# Nanobody variants against a thiamine-binding protein domain

The target is a thiamine-binding protein domain-containing protein from Pseudomonadota: MSADLHLHELHMAHPSFSRSRRLRPAFLSLSLLACGAAWAQQAPSAVASPAPSRHMIAEIQVIPRPAGTSNDRYKHVDAAIAVIQGSGLKYEVHGLGTVIEGPPEKIWPLLQAVHQATLEAGAERNLSMIKVSSGAEPGGPRVDDLVRKFRK

The starting nanobody, numbered sequentially along its chain, is: EVQLVESGGGVVQPGGSLRLSCAASGFTFVAYYLYWYRQAAGIERELIASIGVAGKTKYVDSVKGRFTISRDNSENTMYLQMNSLRAEDTGLYYCAAEQITLSFSADPEDILYWGQGTLVTVSS

Modelled complex:
Amino acid sequence: MSADLHLHELHMAHPSFSRSRRLRPAFLSLSLLACGAAWAQQAPSAVASPAPSRHMIAEIQVIPRPAGTSNDRYKHVDAAIAVIQGSGLKYEVHGLGTVIEGPPEKIWPLLQAVHQATLEAGAERNLSMIKVSSGAEPGGPRVDDLVRKFRK
Amino acid sequence: EVQLVESGGGVVQPGGSLRLSCAASGFTFVAYYLYWYRQAAGIERELIASIGVAGKTKYVDSVKGRFTISRDNSENTMYLQMNSLRAEDTGLYYCAAEQITLSFSADPEDILYWGQGTLVTVSS
């Protein structure tokens, strides 16, 4: 369902209609190998220079309709949580949502995928409620720093 | 830096099996749709299998029932199990990764990353 939205549906079973895909992997272009591949990944050219990382806390609640099937009543919600579980980021699942923390460059793509996972799993539609918190400076409080004095 | 590295190709007899791997780094693997493509000599590269962020798979008819795509998000690795191989399966196999874009005007060519390929030869 959702993957088809991204692609030229793989119409033709090849992405040629999507603006000339084939010209690009190799950019066949020999000498322009650098052009094609480097073009795709090289824009950042980020030779791993350590940039200051900011810490982001996010909470996401997915509300898919339906939430699952008759045999698995929360199938679509569980699919969204499974994406979070596979992210490698620190997270906590709660009754109304999941809190996730980590660098923003990992959090933002993850939130998109969590939303999409409900639709891919079979929901007809999904509403996501997202809260994010970050600061202007690197660092910042961690979830545990904020909540540990209130835990049992 | 984004990297996709295929491995597991080789020479195999018809009816045999191979398992390809695609190890990924430099991006949030779990958030990407993943693909296997193949290219026989002199022919355009063709999509043969895909797997979404929730694990939904799709296959072209020529490999359905024989090939199985899978992903292991904890290892940042995608696999292609190829069974009942045939001479026409010979070719260079590529993995590809696509970031989901919700509504922004991203150029699709800018969001599709490719590996360099691993060769599979089915010789009788």
């Amino acid at each position: 369902m959702s993957a088809d939205l991204h692609l030229h549906e793989l119409h033709m079973a090849h992405p040629s209609f999507s603006r000339s895909r084939r010209l690009r992997p190799a950019f066949l272009s020999l000498s322009l190998l650098a052009c094609g591949a480097a073009w795709a990944q090289q824009a950042p050219s980020a030779v791993a220079s350590p940039a200051p990382s900011r810490h982001m806390i996010a909470e996401i609640q997915v509300i898919p309709r339906p939430a699952g099937t008759s045999n698995d009543r929360y199938k679509h919600v569980d699919a969204a949580i499974a994406v979070i579980q596979g992210s490698g980021l620190k997270y906590e699942v709660h009754g109304l949502g999941t809190v996730i923390e980590g660098p923003p460059e990992k959090i933002w793509p993850l939130l998109q995928a969590v939303h999409q996972a409900t639709l891919e799993a079979g929901a007809e539609r999904n509403l996501s409620m997202i809260k994010v918190s970050s600061g202007a400076e690197p660092g910042g409080p961690r979830v545990d720093d904020l909540v540990r004095k209130f835990r049992k | 830096e984004v990297q996709l590295v295929e491995s597991g190709g080789g020479v195999v007899q018809p009816g045999g099996s191979l398992r390809l791997s695609c190890a990924a780094s430099g991006f949030t693997f779990v958030a990407y749709y993943l693909y296997w493509y193949r290219q026989a000599a002199g022919i355009e590269r063709e999509l043969i299998a895909s797997i979404g962020v929730a694990g939904k798979t799709k296959y072209v008819d020529s490999v359905k029932g024989r090939f199985t795509i899978s992903r292991d998000n904890s290892e940042n690795t995608m696999y292609l199990q190829m069974n009942s191989l045939r001479a026409e399966d010979t070719g260079l196999y590529y993995c590809a990764a696509e970031q989901i874009t919700l509504s922004f005007s991203a150029d699709p060519e800018d969001i599709l990353y490719w590996g360099q390929g691993t060769l599979v030869t089915v010789s009788s």

Every structure and every effect on binding described here comes from computation, not experiment.

## G52K/A54V

Is G52K/A54V positive, negative or null for predicted affinity?

Negative, most likely, so the starting design remains the current lead. Both replacements enlarge small CDR2 residues, and lysine adds a positive charge. Neither design can be placed reliably on the target, so contacts cannot explain the drop.

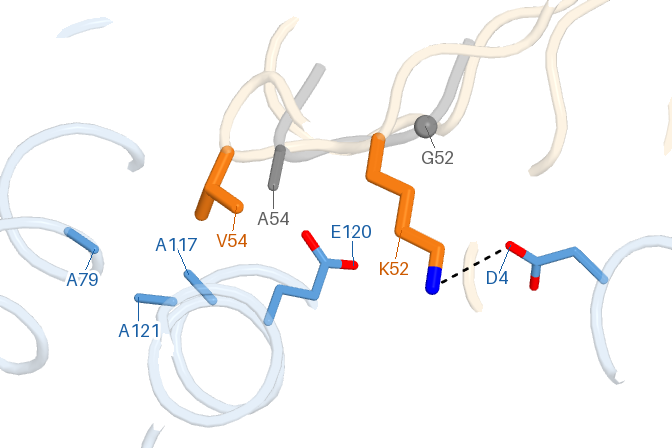
G52K/A54V is shown with old side chains in gray, new ones in orange, and target residues including A117, E120 and A121 in blue. Only one of the repeated predictions is pictured each time, with dashes for its possible hydrogen bonds; the text follows the consensus of the predictions, so the two can differ.

## K56E/Y113R

What is the predicted effect of K56E/Y113R on binding?

Negative. The variant reverses a charge in CDR2 and trades a CDR3 aromatic ring for a cation. With the binding position still uncertain, the cause is unclear.

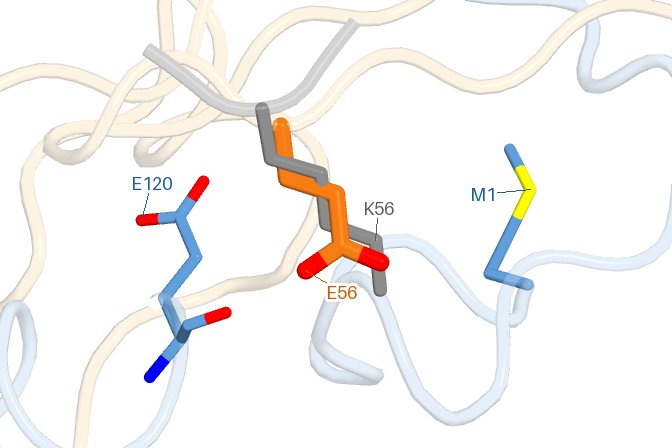
K56E is shown with target M1 and E120.

## Y33R

Where does Y33R land relative to the current lead?

Below it in predicted binding. A flexible, charged side chain replaces a CDR1 ring, but there is no dependable model of what either touches. The binder keeps Y33.

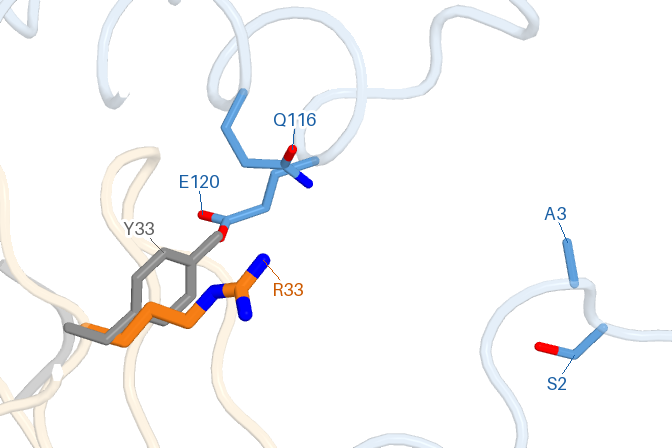
Y33R is shown with target S2, A3, Q116 and E120.

## L102S

How does L102S alter the way the binder recognises the target?

Predicted recognition improves greatly, and this variant becomes the current lead. The binder now settles into a credible position, although its new CDR3 serine makes no consistent target contact. Removing the bulky, hydrophobic leucine may matter more than anything serine adds, perhaps by letting the loop fit.

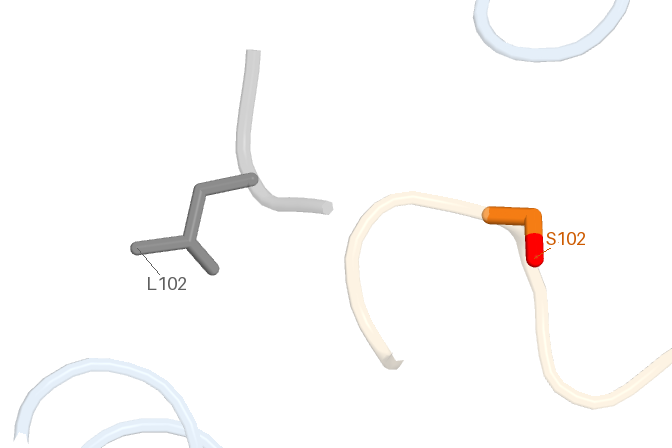
The binder's L102S replacement is shown in close-up.

## G52H/E109Q

Should G52H/E109Q be a priority when choosing which binders to make?

No, predicted binding falls sharply. In the current lead, binder G52 in CDR2 grazes target E120, and binder E109 in CDR3 grazes target R19. The variant loses any well-defined placement. Histidine may crowd the target helix, or glutamine may give up an attraction to arginine, but the pair cannot be separated.

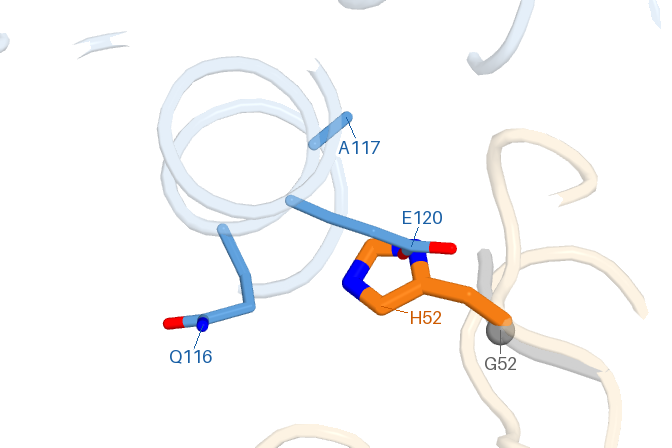
G52H is shown with target Q116, A117 and E120.

## S103D/L112D

Would S103D/L112D be a stronger or a weaker candidate for binding?

Stronger, the prediction suggests, and both CDR3 replacements carry forward. Binder L112 gives up its packing against target R22, and neither aspartate holds a contact, just as S103 held none. The binder shifts, and its S102 backbone gains a hydrogen bond to target Q116. Meanwhile, its K56 backbone loses one to target E120, and its N73 leaves target G86. Added negative charge may suit the target's arginine-rich stretch around R22, though no direct pairing supports this.

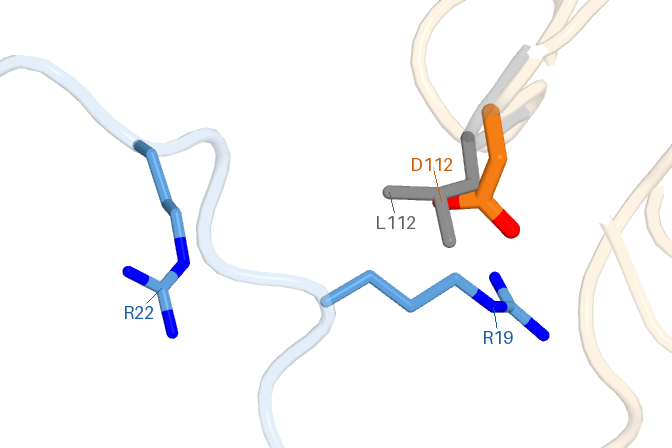
L112D is shown with target R19 and R22.

## Q99W/D110W

Does Q99W/D110W rate as positive, negative or null for predicted affinity?

Strongly negative, most likely. Binder Q99 and D110 only brush target Q112 and R21, respectively, whereas W99 rests against target P109 and Q112, and W110 against target H11. The binder moves and gains contacts through T28, Y33 and G52, but its V30 loses target V83, G86 and S87. That CDR1 packing may be worth more than all the additions.

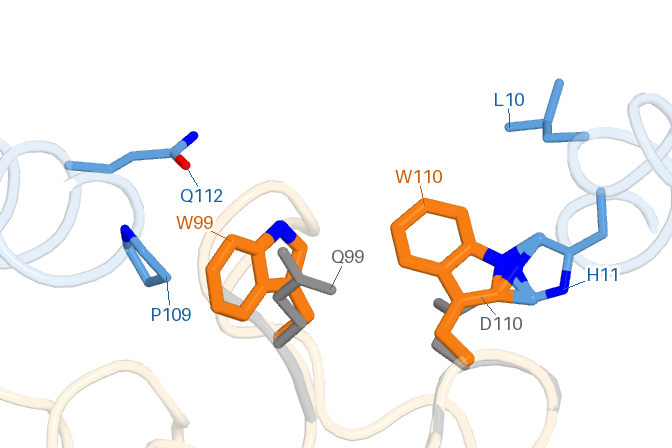
Q99W/D110W is shown with target L10, H11, P109 and Q112.

## D110Y

What effect is D110Y expected to have on binding?

Negative. A glancing contact with target R21 gives way to tyrosine packing against target R19, and the shifted binder regains its K56 backbone bond to target E120. These gains do not explain the decline. Plausibly, an acidic side chain suits the nearby arginines better than a ring does.

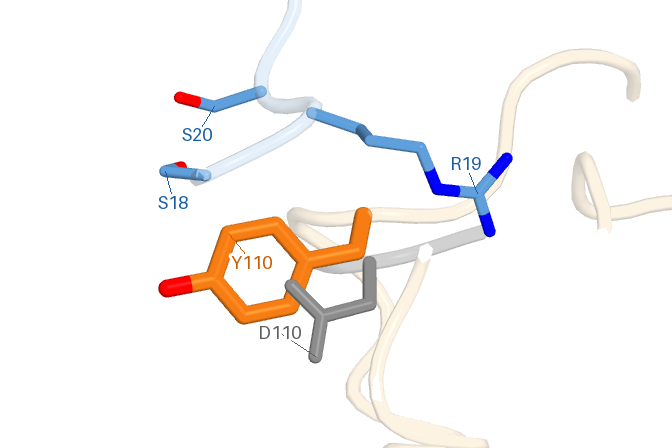
D110Y is shown with target S18, R19 and S20.

## A31W

Where does A31W stand against the current lead?

Far below it in predicted binding. Binder A31 in CDR1 sits against P109 on a target helix, and with tryptophan there the complex has no reliable arrangement. A space that suits a methyl group probably cannot take an indole ring.

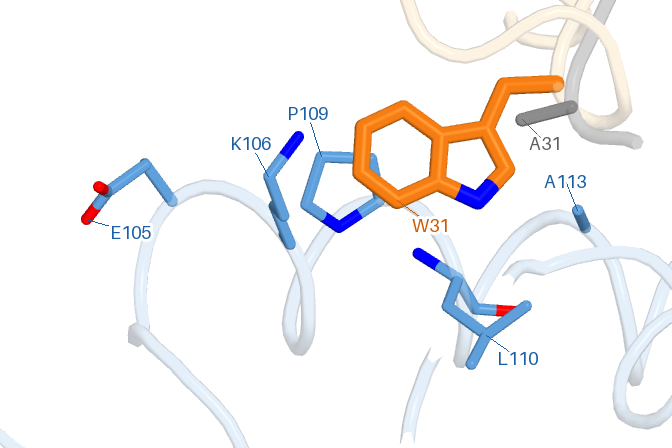
A31W is shown with target K106, P109, L110 and A113.

## E109N/D112W

How does E109N/D112W change recognition of the target?

Modelled recognition worsens. Binder E109 has a backbone hydrogen bond to target R21, while N109 merely skims target R19. Binder W112 packs against that same arginine, where D112 had no lasting partner. The repositioned binder recovers its K56 bond and N73 packing but loses the S102 bond to target Q116. Removing two negative charges may again be costly near the target's arginines.

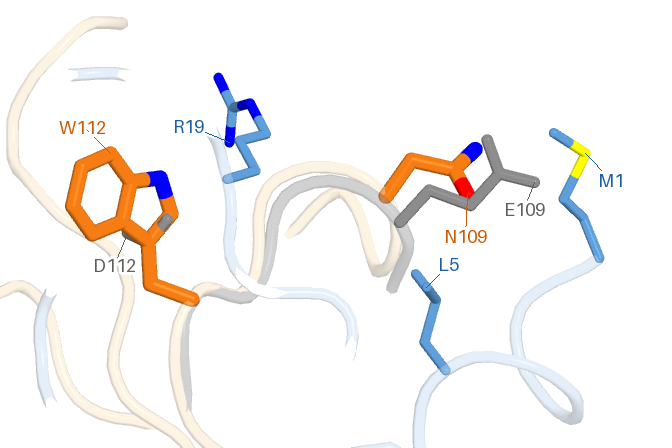
E109N/D112W is shown with target M1, L5 and R19.

## Q99R/I100V

Does Q99R/I100V deserve priority among binders to make?

Yes, predicted binding rises, and this becomes the current lead. Binder R99 lies against target P109, replacing glutamine's faint touch on target Q112. Binder V100, one carbon smaller than isoleucine, keeps the backbone bond to target Q112 and the packing against Q112, A113 and Q116. A shift also restores the bond from the binder's K56 backbone to target E120. The loops may fit the helix better, but neither replacement can be credited alone.

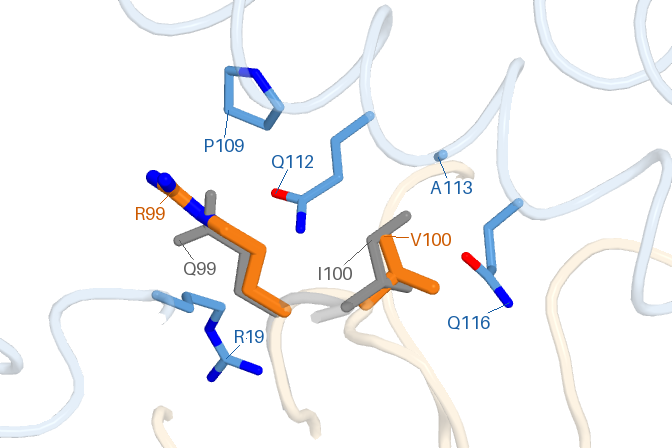
Q99R/I100V is shown with target P109, Q112, A113 and Q116.

## A54S/S102I

Would A54S/S102I make a stronger or a weaker binder?

Weaker, by prediction. Binder S54 keeps alanine's backbone bond to target E120 and adds another hydrogen bond to it, but its packing moves from target A117 to A121. Binder I102 retains the backbone bond to target Q116. Elsewhere, binder N73 regains target G86 while K56 loses its bond. The cost may lie in the lost alanine packing, the renewed bulk at binder position 102, or both.

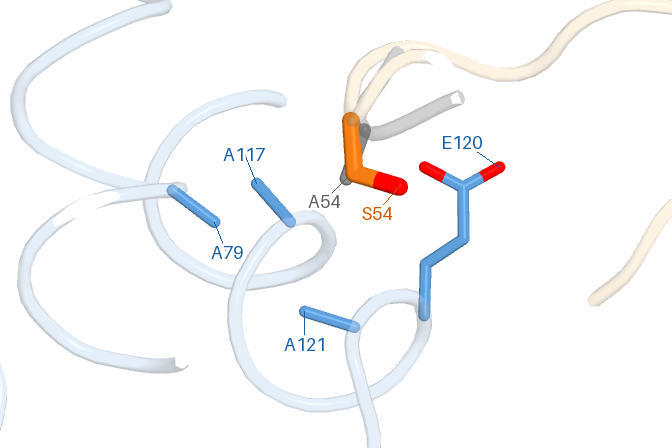
A54S is shown with target A79, A117, E120 and A121.

## R99D/V100L

Is R99D/V100L positive, negative or null for computed affinity?

Very negative, most likely. The short aspartate loses arginine's contact with target P109. Leucine keeps the backbone bond to target Q112 and packs against Q112 and A113, but no longer Q116. As the binder shifts, its S102 bond to Q116 also disappears. CDR3 seems to fit the helix less well, and negative charge is evidently no guarantee of improvement in this loop.

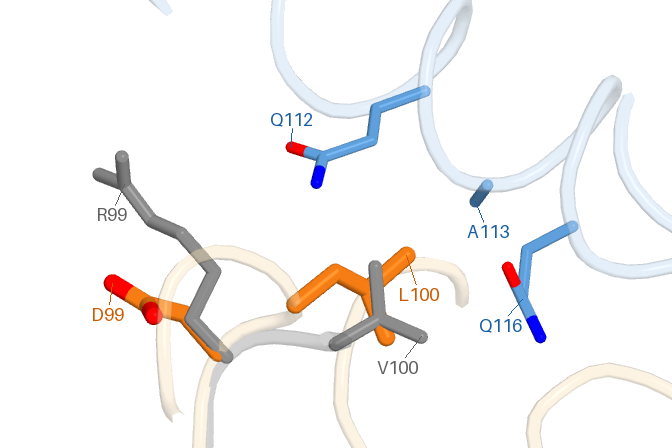
R99D/V100L is shown with target Q112, A113 and Q116.

## V53Y

What, briefly, is the modelled effect of V53Y on binding?

Strongly negative. Binder V53 in CDR2 bridges target V83 and A117. Tyrosine keeps the backbone bond to target E120 but leaves V83 to lie along A113, Q116 and A117. The binder shifts, and although its R99 gains a hydrogen bond to target Q112, its V100 loses both bond and packing there, and its A54 loses target A117. The ring probably displaces neighbours that already fit well.

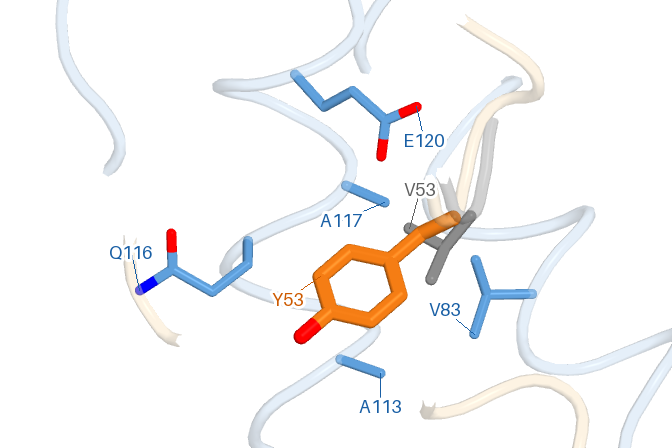
V53Y is shown with target V83, A113, Q116, A117 and E120.

## G52L/Y113R

Where does G52L/Y113R land relative to the current lead?

Below it in expected binding. Leucine presses against target E120, which glycine only grazed, but the binder moves and its V100 backbone bond to target Q112 breaks. Binder position 113 has no regular target contact with either side chain. Crowding at position 52 is a reasonable guess, though Y113R may contribute.

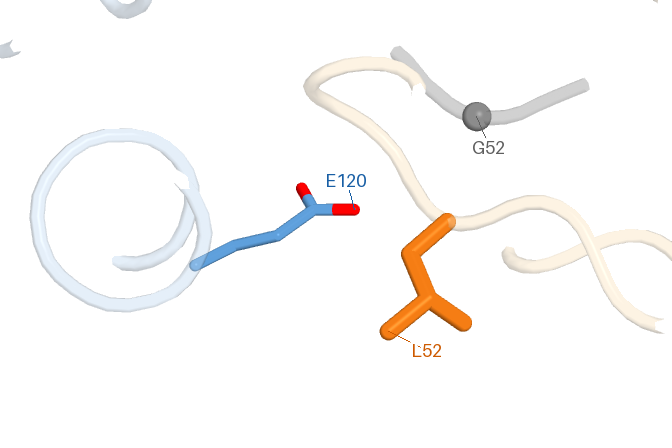
G52L is shown with target E120.

## S102A

How does S102A affect recognition of the target?

Predicted recognition is essentially unchanged, and the current lead keeps serine. The hydrogen bond to target Q116 uses the backbone, so alanine preserves it, although binder V100 loses its packing against target Q112. The hydroxyl appears dispensable, suggesting that small size is what counts here.

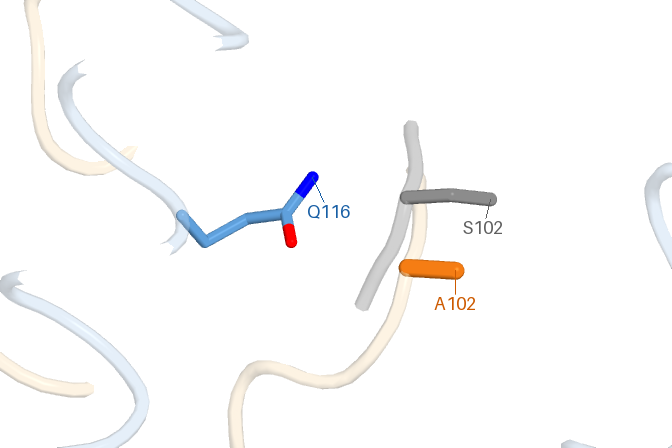
S102A is shown with target Q116.

## What this target wants from a binder

The best design overall carries Q99R/I100V/L102S/S103D/L112D and is predicted to bind far better than the start, with moderate confidence in its modelled interface.

Its sequence is: EVQLVESGGGVVQPGGSLRLSCAASGFTFVAYYLYWYRQAAGIERELIASIGVAGKTKYVDSVKGRFTISRDNSENTMYLQMNSLRAEDTGLYYCAAERVTSDFSADPEDIDYWGQGTLVTVSS

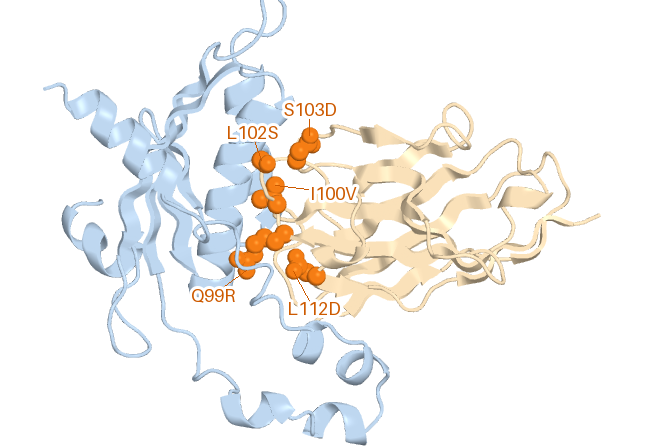
The whole complex is shown with the target in pale blue, the binder in pale orange, and side chains that differ from the start as orange spheres.

The predictions favor compact side chains against the target's helices, supported by hydrogen bonds from the binder's backbone. In CDR1, V30 covers target V83, G86 and S87, while the small A31 meets target P109. In CDR2, V53 and A54 supply modest hydrophobic packing around target A117, and their backbones join that of K56 in bonding to target E120.

In CDR3, the favored combination is a long arginine at 99 against target P109, valine at 100 against target Q112, A113 and Q116, and serine or alanine at 102 with its backbone bonded to Q116. Acidic residues at binder positions 103, 109, 110 and 112 also appear useful, possibly because of the target's arginines, though only position 110 is tested alone.

The predictions argue against large rings at binder positions 31, 53 and 110, and against leucine at 102. Paired replacements also caution against enlarging G52 or combining aspartate at 99 with leucine at 100. Extra contacts from a larger side chain tend not to pay when they disturb the existing fit along the helices.